The target was ribulose-phosphate 3-epimerase from Treponema pallidum, with the sequence: MERSFTLAPSLLSADFSALDRALVYLEAHGAQWVHLDVMDGHFVPNLTFGAPVLRCLRSKTHLPFDVHLMVSRPADLIEDFVQAGADFLTFHIEAEVHAHRLIHAIRGRGVKVGISLVPSTPVAALSEVLPFVDLVLVMTVNPGFSGQQMIAHCLSKVSALVQMRTERGYSYMISVDGGIDCRTLPQALDAGADVIVSGSAFFSGTLRSLLCKDSSGA

The starting design was a 92-residue minibinder: GPNRLISVAEARRAIAALLGRIGREWKRVRKRLSGEIVRETSAEIERVAKRMAPYLLRRASEGELTAAALAKVLATHRRRFERIMADALRRQ

Modelled complex:
């Protein structure tokens, strides 16, 4: 049965001492992308990992690397993550005043480019760059930590991005990240999300029954 | 059968067959594209190939690659390569 959305489990919720085993678990449980949350301690008050970890993981999976840069200076890191094997590089609109320039720099390397926004940033902040991105990541929690509850108001941004895409003929995918579990997954899908990032709910196995149902018995 | 283990040599041949097919198709498609789109798309095709091939060869070398797994990974990547080229045409 073909799934109507892309599942991108986040390694943030994995055991960092055994990431190779986490990749085996992702493949066994229907993951289509590997979501990689990169935090620098400045854009968000937490540190995670960088390109060296991705280099260790690249040959251990054939799945695309969906890299989410929660960093204050994303332009400084593009080369490292391209060389580490990123398939999507997403940076925050709030972190880069020259987003148009950075989008084209990423695209010029043959990497899919994403743009993300935190809960407080309106979709209107993206209007000038939407024609040029492959993915828009709507944070449904304030970024920086796993295990938070979804901020349901953020799903209105997903609906707005669907409408803009349809009206203007754009082709970006819409990804959501934060608080996705068996209760919130149907809400995100109903709003029009194409890519679902899930951490603790995926690793605990609570999404498994919904993945098997894919018809959205909701 | 689908549980038959694939040798490194067989994996290498299957990878080469897919990449050869993609290379011939890309050669035809790129004639219709601007130099900028050709450069970006060629880089993406190469990056995807460099992800797929070492993974399959590693699994084969470890005695862990079944015929079913090989077929699935190759089919997934064939569709991805085709999607990459289709997206390049749409951008032109």
């Amino acid at each position: 049965m073909e799934r109507s959305f892309t599942l991108a489990p986040s390694l943030l919720s994995a055991d960092f001492s055994a990431l190779d085993r986490a990749l085996v678990y992702l493949e066994a449980h229907g993951a289509q992308w590997v979501h990689l949350d990169v935090m620098d301690g400045h854009f968000v008050p937490n540190l995670t990992f960088g390109a060296p970890v991705l280099r260790c993981l690249r040959s251990k999976t054939h799945l695309p690397f969906d890299v989410h840069l929660m960093v204050s200076r994303p332009a400084d890191l593009i080369e490292d993550f391209v060389q580490a094997g990123a398939d999507f590089l997403t940076f925050h609109i709030e972190a880069e005043v020259h987003a148009h320039r950075l989008i084209h720099a990423i695209r010029g390397r043959g990497v899919k480019v994403g743009i993300s926004l935190v809960p407080s940033t309106p979709v209107a902040a993206l209007s000038e760059v939407l024609p040029f991105v492959d993915l828009v990541l709507v944070m449904t929690v304030n970024p920086g930590f796993s295990g938070q509850q979804m901020i349901a108001h953020c799903l209105s941004k997903v609906s707005a991005l669907v409408q803009m895409r349809t009206e203007r003929g754009y082709s970006y995918m819409i990804s959501v990240d934060g608080g996705i579990d068996c209760r919130t997954l149907p809400q995100a899908l109903d709003a029009g999300a194409d890519v679902i990032v899930s951490g603790s709910a995926f690793f605990s196995g609570t999404l498994r029954s919904l993945l098997c149902k894919d018809s959205s018995g909701a | 059968g689908p549980n038959r283990l694939i040798s490194v040599a067989e994996a290498r041949r299957a990878i080469a067959a897919l990449l050869g097919r993609i290379g011939r198709e890309w050669k035809r498609v790129r004639k219709r594209l601007s130099g900028e789109i050709v450069r970006e798309t060629s880089a993406e095709i190469e990056r995807v190939a460099k992800r797929m091939a070492p993974y399959l060869l590693r699994r084969a070398s470890e005695g862990e690659l079944t015929a079913a797994a090989l077929a699935k990974v190759l089919a997934t990547h064939r569709r991805r390569f085709e999607r990459i080229m289709a997206d390049a045409l749409r951008r032109q």

The site consisted mainly of loops and adjoining helical residues, including target R58 to P64, G85 to D87 and R107 to K112. The binder faced this largely basic surface with its second and third helices. Each round applied several mutations to the best design so far. All structures and effects described here came from computation, and none was checked by experiment.

Round 1 introduced E40W, R47Y and Y55E into helix 2. Binder E40 had rested against target R107 and G108, and R47 against target V111, while Y55 had hydrogen-bonded to target E27 and lain along K60, T61 and H62. The predicted effect was strongly negative, and the mutations were dropped. The binder could no longer be placed reliably. Losing the broad tyrosine contact was one plausible cause, although the two new aromatic residues may also have fitted poorly.

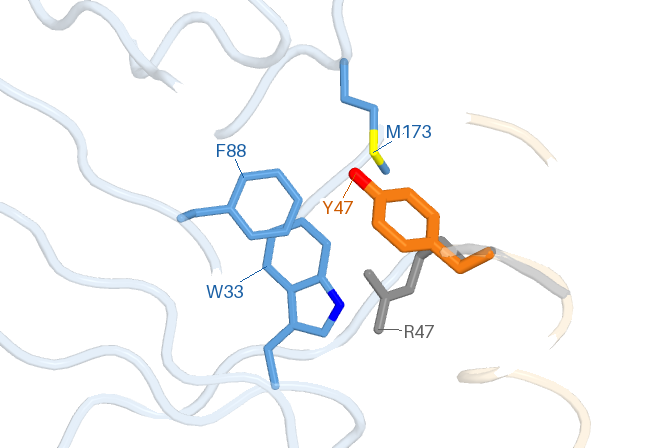
R47Y near target W33, F88 and M173, with the earlier binder superposed on the new pose (old side chain gray, new orange, target residues blue). Here and below, any dashes link polar atoms that lie close in one sampled model; a bond that most other predictions lack is treated as absent in the text.

Round 2 combined N3G, in a loop, with V8E and R28E in helix 1, all at positions without lasting target contact. Predicted binding was essentially unchanged, and the starting design was retained. The new residues also stayed off the target, which probably explained the indifference.

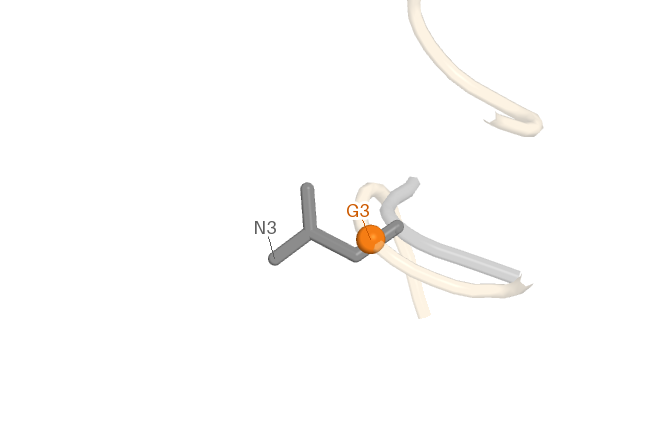
N3G, with no target residue near enough to show.

In round 3, E44D shortened a helix 2 residue that had touched target G110 and formed a salt bridge with K112, and R91Q removed a helix 3 charge near target R107. The pair was predicted to weaken binding and was discarded. D44 kept the salt bridge but lost the packing, and Q91 made no stable contact. The reach of glutamate may therefore have mattered alongside its charge, though neither mutation was tested alone.

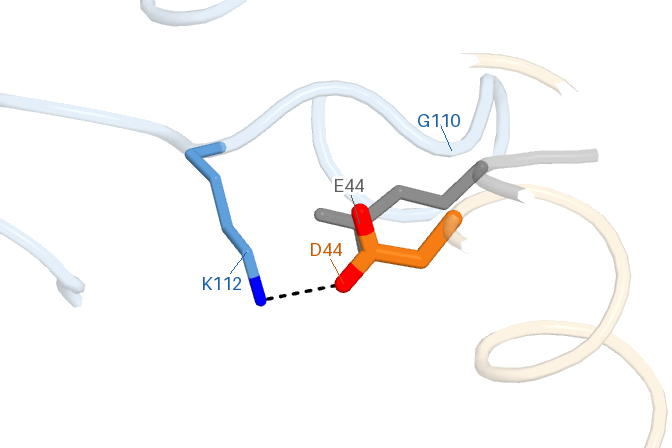
E44D beside target G110 and K112.

Round 4 paired E40T with R58W in helix 2. Binder E40 had lain against target R107 and G108, whereas binder R58 had only grazed target S59 and K60. The predicted effect was neutral, and neither was kept. T40 retained only the G108 contact and W58 settled against target K60, so a small loss and a small gain may have cancelled.

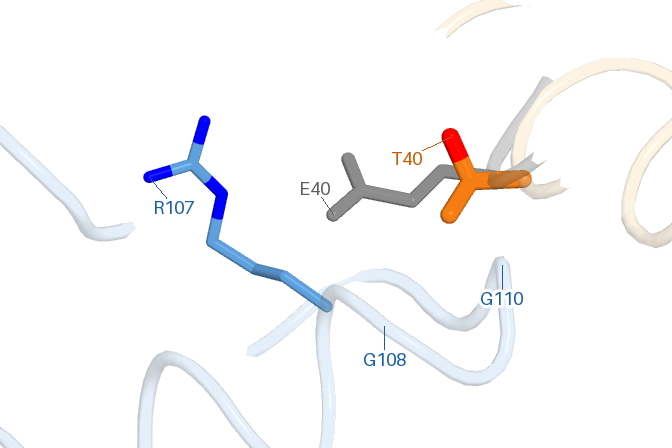
E40T beside target R107, G108 and G110.

Round 5 made E40Q, R51N and P54E in helix 2. Binder E40 had touched target R107 and G108, and P54 had been free of contacts. Binder R51 had bridged to target D87, hydrogen-bonded to the H62 backbone and pressed against H62, P64 and the similarly charged R58. These mutations were predicted to strengthen binding greatly, giving a new best design so far. Q40 preserved both contacts, N51 touched only target R58, and E54 made none, while binder R91 gained a salt bridge with target D134. Relief of repulsion between arginines was a possible contribution, but no single mutation could be credited.

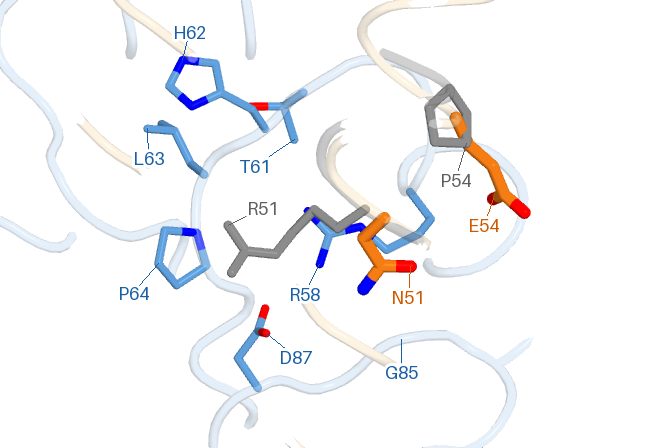
R51N and P54E with target R58, T61, H62, L63, P64, G85 and D87.

Round 6 altered helix 1 through A9D, R24K and R30A, where the original residues had not engaged the target. Predicted binding hardly moved, and the set was left behind. The replacements made no contacts either. The bridge from binder R91 to target D134 disappeared without evident cost, suggesting that it was not essential.

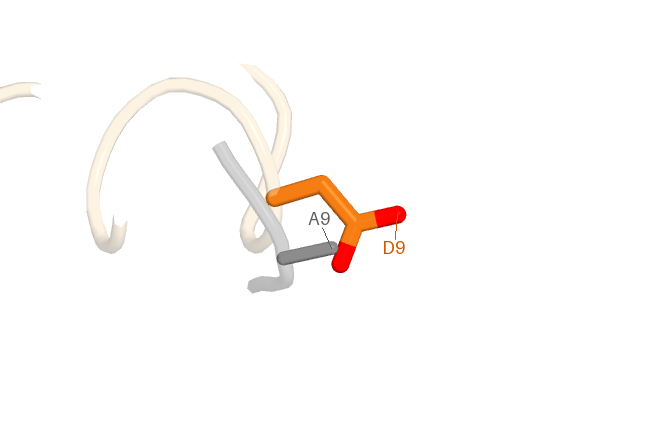
A9D, with no target residue in range.

Round 7 tested Q40H, R47M and V73N. Binder Q40 had touched target R107 and G108, and V73, in helix 3, had touched target H62. Binder R47 by this stage bridged to target D87, lay against V111 and hydrogen-bonded to the backbone of A86 and G110. A large weakening of binding was predicted, and the variant was rejected. No dependable binding orientation emerged. Methionine could not reproduce the polar network of arginine, a likely cost, and asparagine may have suited the H62 ring less well than valine.

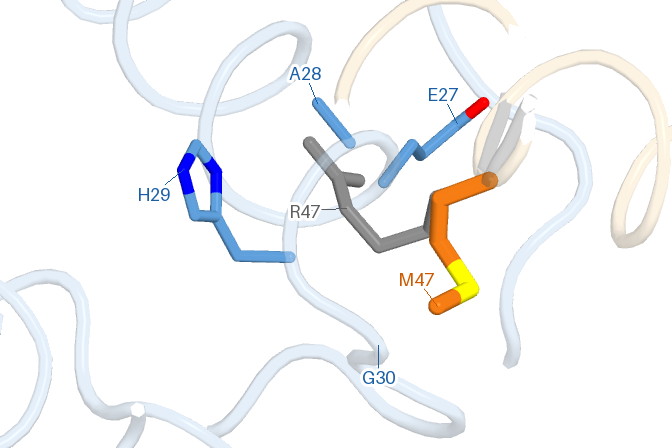
R47M near target E27, A28, H29 and G30, with the earlier binder superposed on the new pose.

Round 8 brought together R58W, V73T and R80N. Binder R58 had hydrogen-bonded to target S59 and lain beside K60. In helix 3, V73 had met target H62, and R80 had touched target P64 and paired with target D87. The predicted effect was strongly negative, so none was adopted. The position of the binder became uncertain. Since R58W had been tolerated in round 4, albeit in another background, the helix 3 mutations were the likelier cause.

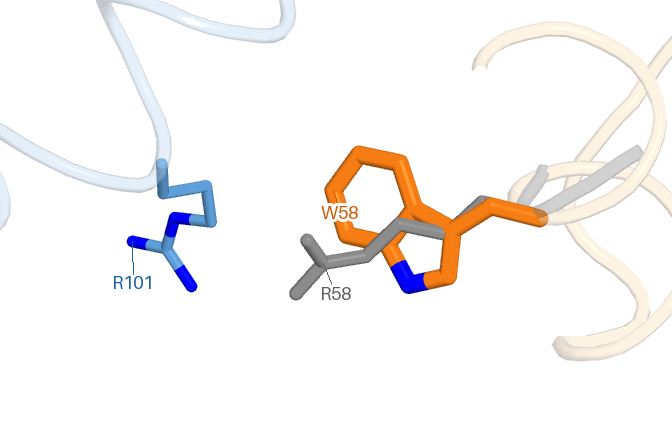
R58W near target R101, with the earlier binder superposed on the new pose.

Round 9 placed V38A and K50R in helix 2 and R78G in helix 3, replacing residues with no persistent target contact. The set was predicted to strengthen binding slightly and was carried forward. The new residues did not engage the target either, leaving the gain unexplained by contacts.

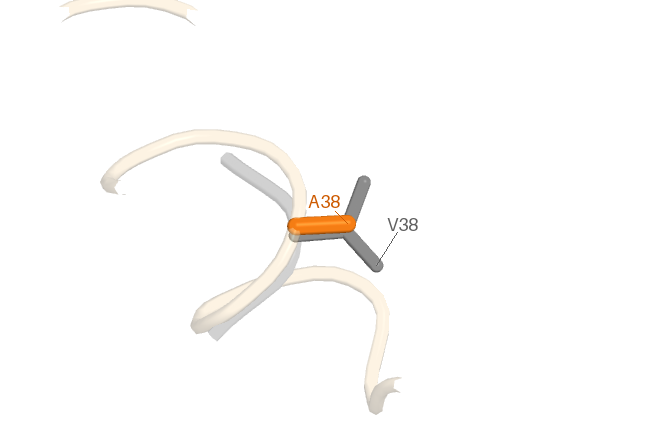
V38A, with no target residue close enough to appear.

Round 10 applied Q40Y, R47Q and V48K to helix 2. Binder Q40 had met target R107 and G108, R47 had held its network around target D87, and V48 had only brushed that aspartate. Binding was predicted to weaken sharply, and the mutations were dropped. Y40 added a contact with target H104 and K48 bridged to target D87, but Q47 kept only the hydrogen bond to target A86. Salt bridges from binder R80 to target D87 and from binder D87 to target K112 were also lost. The new lysine apparently could not compensate for the disrupted network.

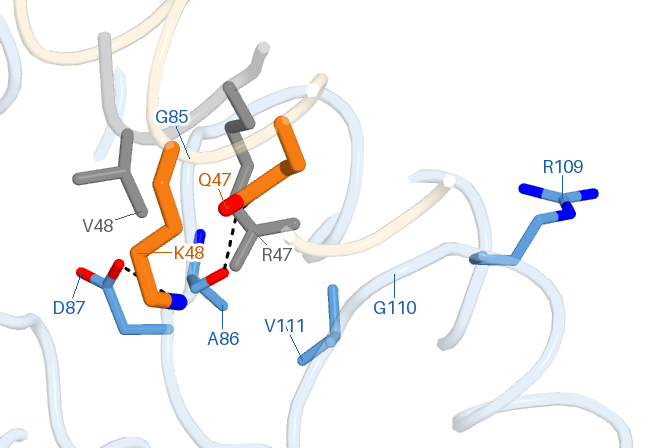
R47Q and V48K with target G85, A86, D87, R109, G110 and V111.

Round 11 comprised I37R, A43L and E44R, also in helix 2. Binder I37 had lacked a steady partner, A43 had skimmed target R109 and G110, and E44 had touched target G110 and paired with K112. The predicted effect was negative, and the set was not kept. L43 reached target R109, but R37 sat near target R107, R44 touched target K112 without a salt bridge, and binder R47 lost its bridge to target D87. Added positive charge probably suited this basic patch poorly.

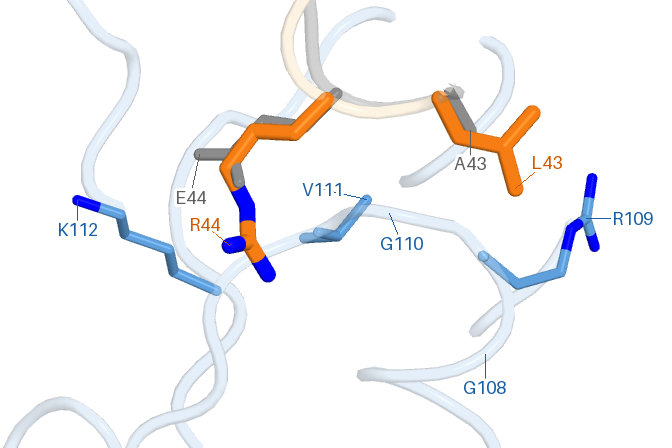
E44R and A43L beside target G108, R109, G110, V111 and K112.

In round 12 the mutations were E44A, Y55S and R58D. Binder E44 had paired with target K112, Y55 had spanned target E27 and K60 to H62, and binder R58 had contacted target S59 and K60. Together they were predicted to weaken binding severely and were discarded. No reliable complex was obtained, plausibly because shorter side chains removed support at several points along helix 2.

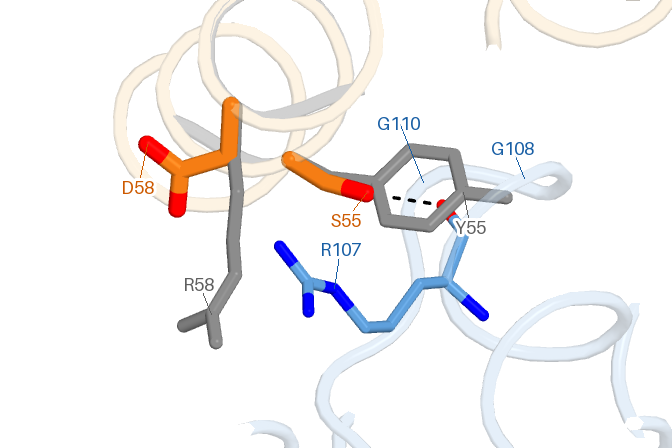
Y55S and R58D near target R107, G108 and G110, with the earlier binder superposed on the new pose.

Round 13 coupled the reversion N51R with K72R in helix 3. Binder N51 had touched target R58, and K72 had made no regular contact. There was no appreciable predicted effect, and the best design so far stood. R51 lay against target R58 and G85, while R72 remained free. The like-charge pairing thus returned without a clear penalty, casting doubt on its removal as the explanation for round 5.

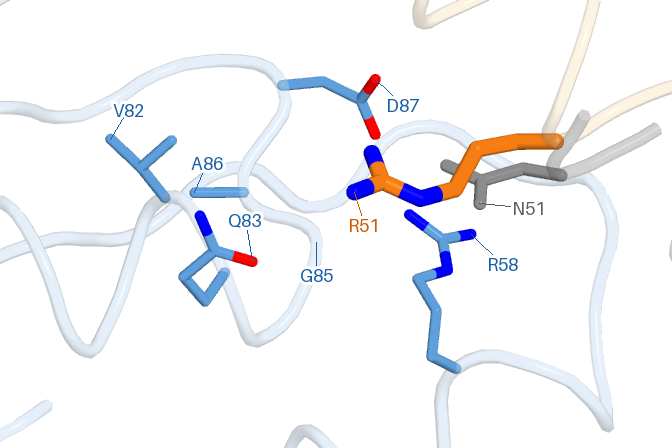
N51R with target R58, V82, Q83, G85, A86 and D87.

Round 14 changed helix 3 through H77N and D87Y. Binder H77 had rested on target H62, and binder D87 had bridged to target K112. Weaker binding was predicted, and both were set aside. N77 hydrogen-bonded to target H62, and Y87 lay against target K112 and hydrogen-bonded to D134. These bonds seemingly did not repay the lost charge pair and packing, which included contacts of binder Q40, E44 and R91.

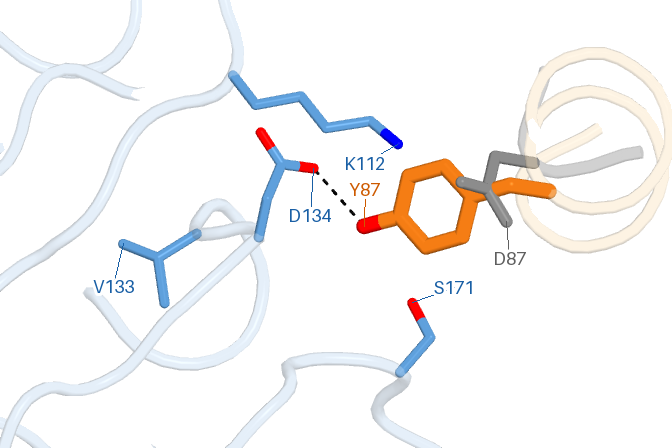
D87Y beside target K112, V133, D134 and S171.

Round 15 joined E25K, at a helix 1 position without target contact, to A43L, where alanine had scarcely reached target R109 and G110. The predicted effect was slightly positive, and both were kept. K25 stayed off the target, whereas L43 lay against target R109, probably adding nonpolar contact. This suggested that leucine had not caused the decline in round 11.

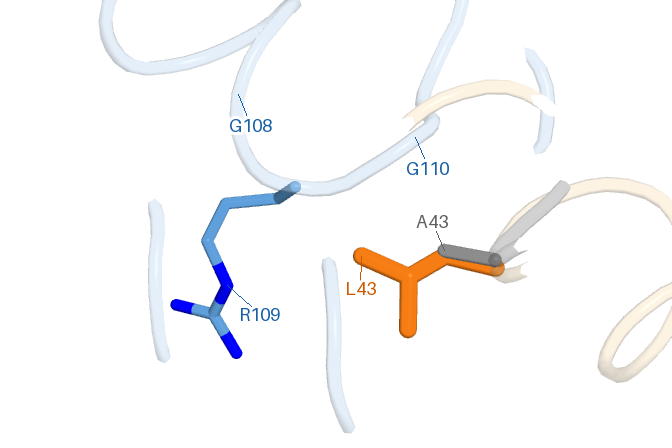
A43L beside target G108, R109 and G110.

The best design overall carried E25K, V38A, E40Q, A43L, K50R, R51N, P54E and R78G. It had a confidently modelled interface and was predicted to bind far more strongly than the starting design. Its sequence was: GPNRLISVAEARRAIAALLGRIGRKWKRVRKRLSGEIARQTSLEIERVARNMAEYLLRRASEGELTAAALAKVLATHGRRFERIMADALRRQ

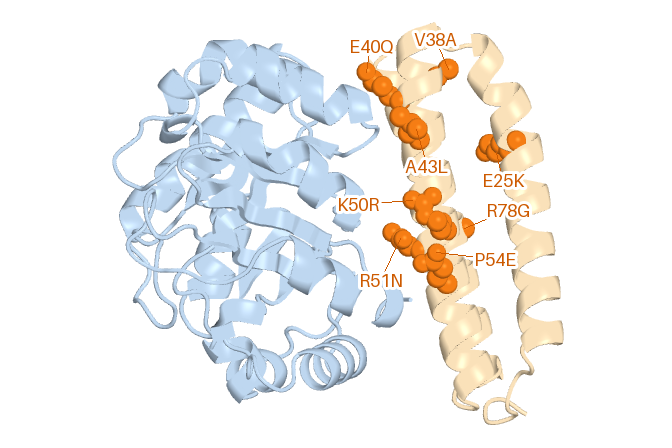
The final complex, with the target pale blue, the binder pale orange and side chains differing from the start as orange spheres.

Taken together, the predictions favored binder arginines at 47 and 80 around target D87, with R47 also bonding to the target backbone, and acidic binder residues at 44, preferably glutamate, and 87 facing target K112. They favored keeping binder Y55, V73 and H77 against target H62, with glutamine at 40 and leucine at 43 along target R107 to R109. Binder position 51 accepted asparagine or arginine. Because mutations came in groups, these preferences remained inferences. The changes to avoid were adding positive charge opposite target R107 and K112, shortening the side chains that carried the interface, and trading established salt bridges for bulk or isolated hydrogen bonds.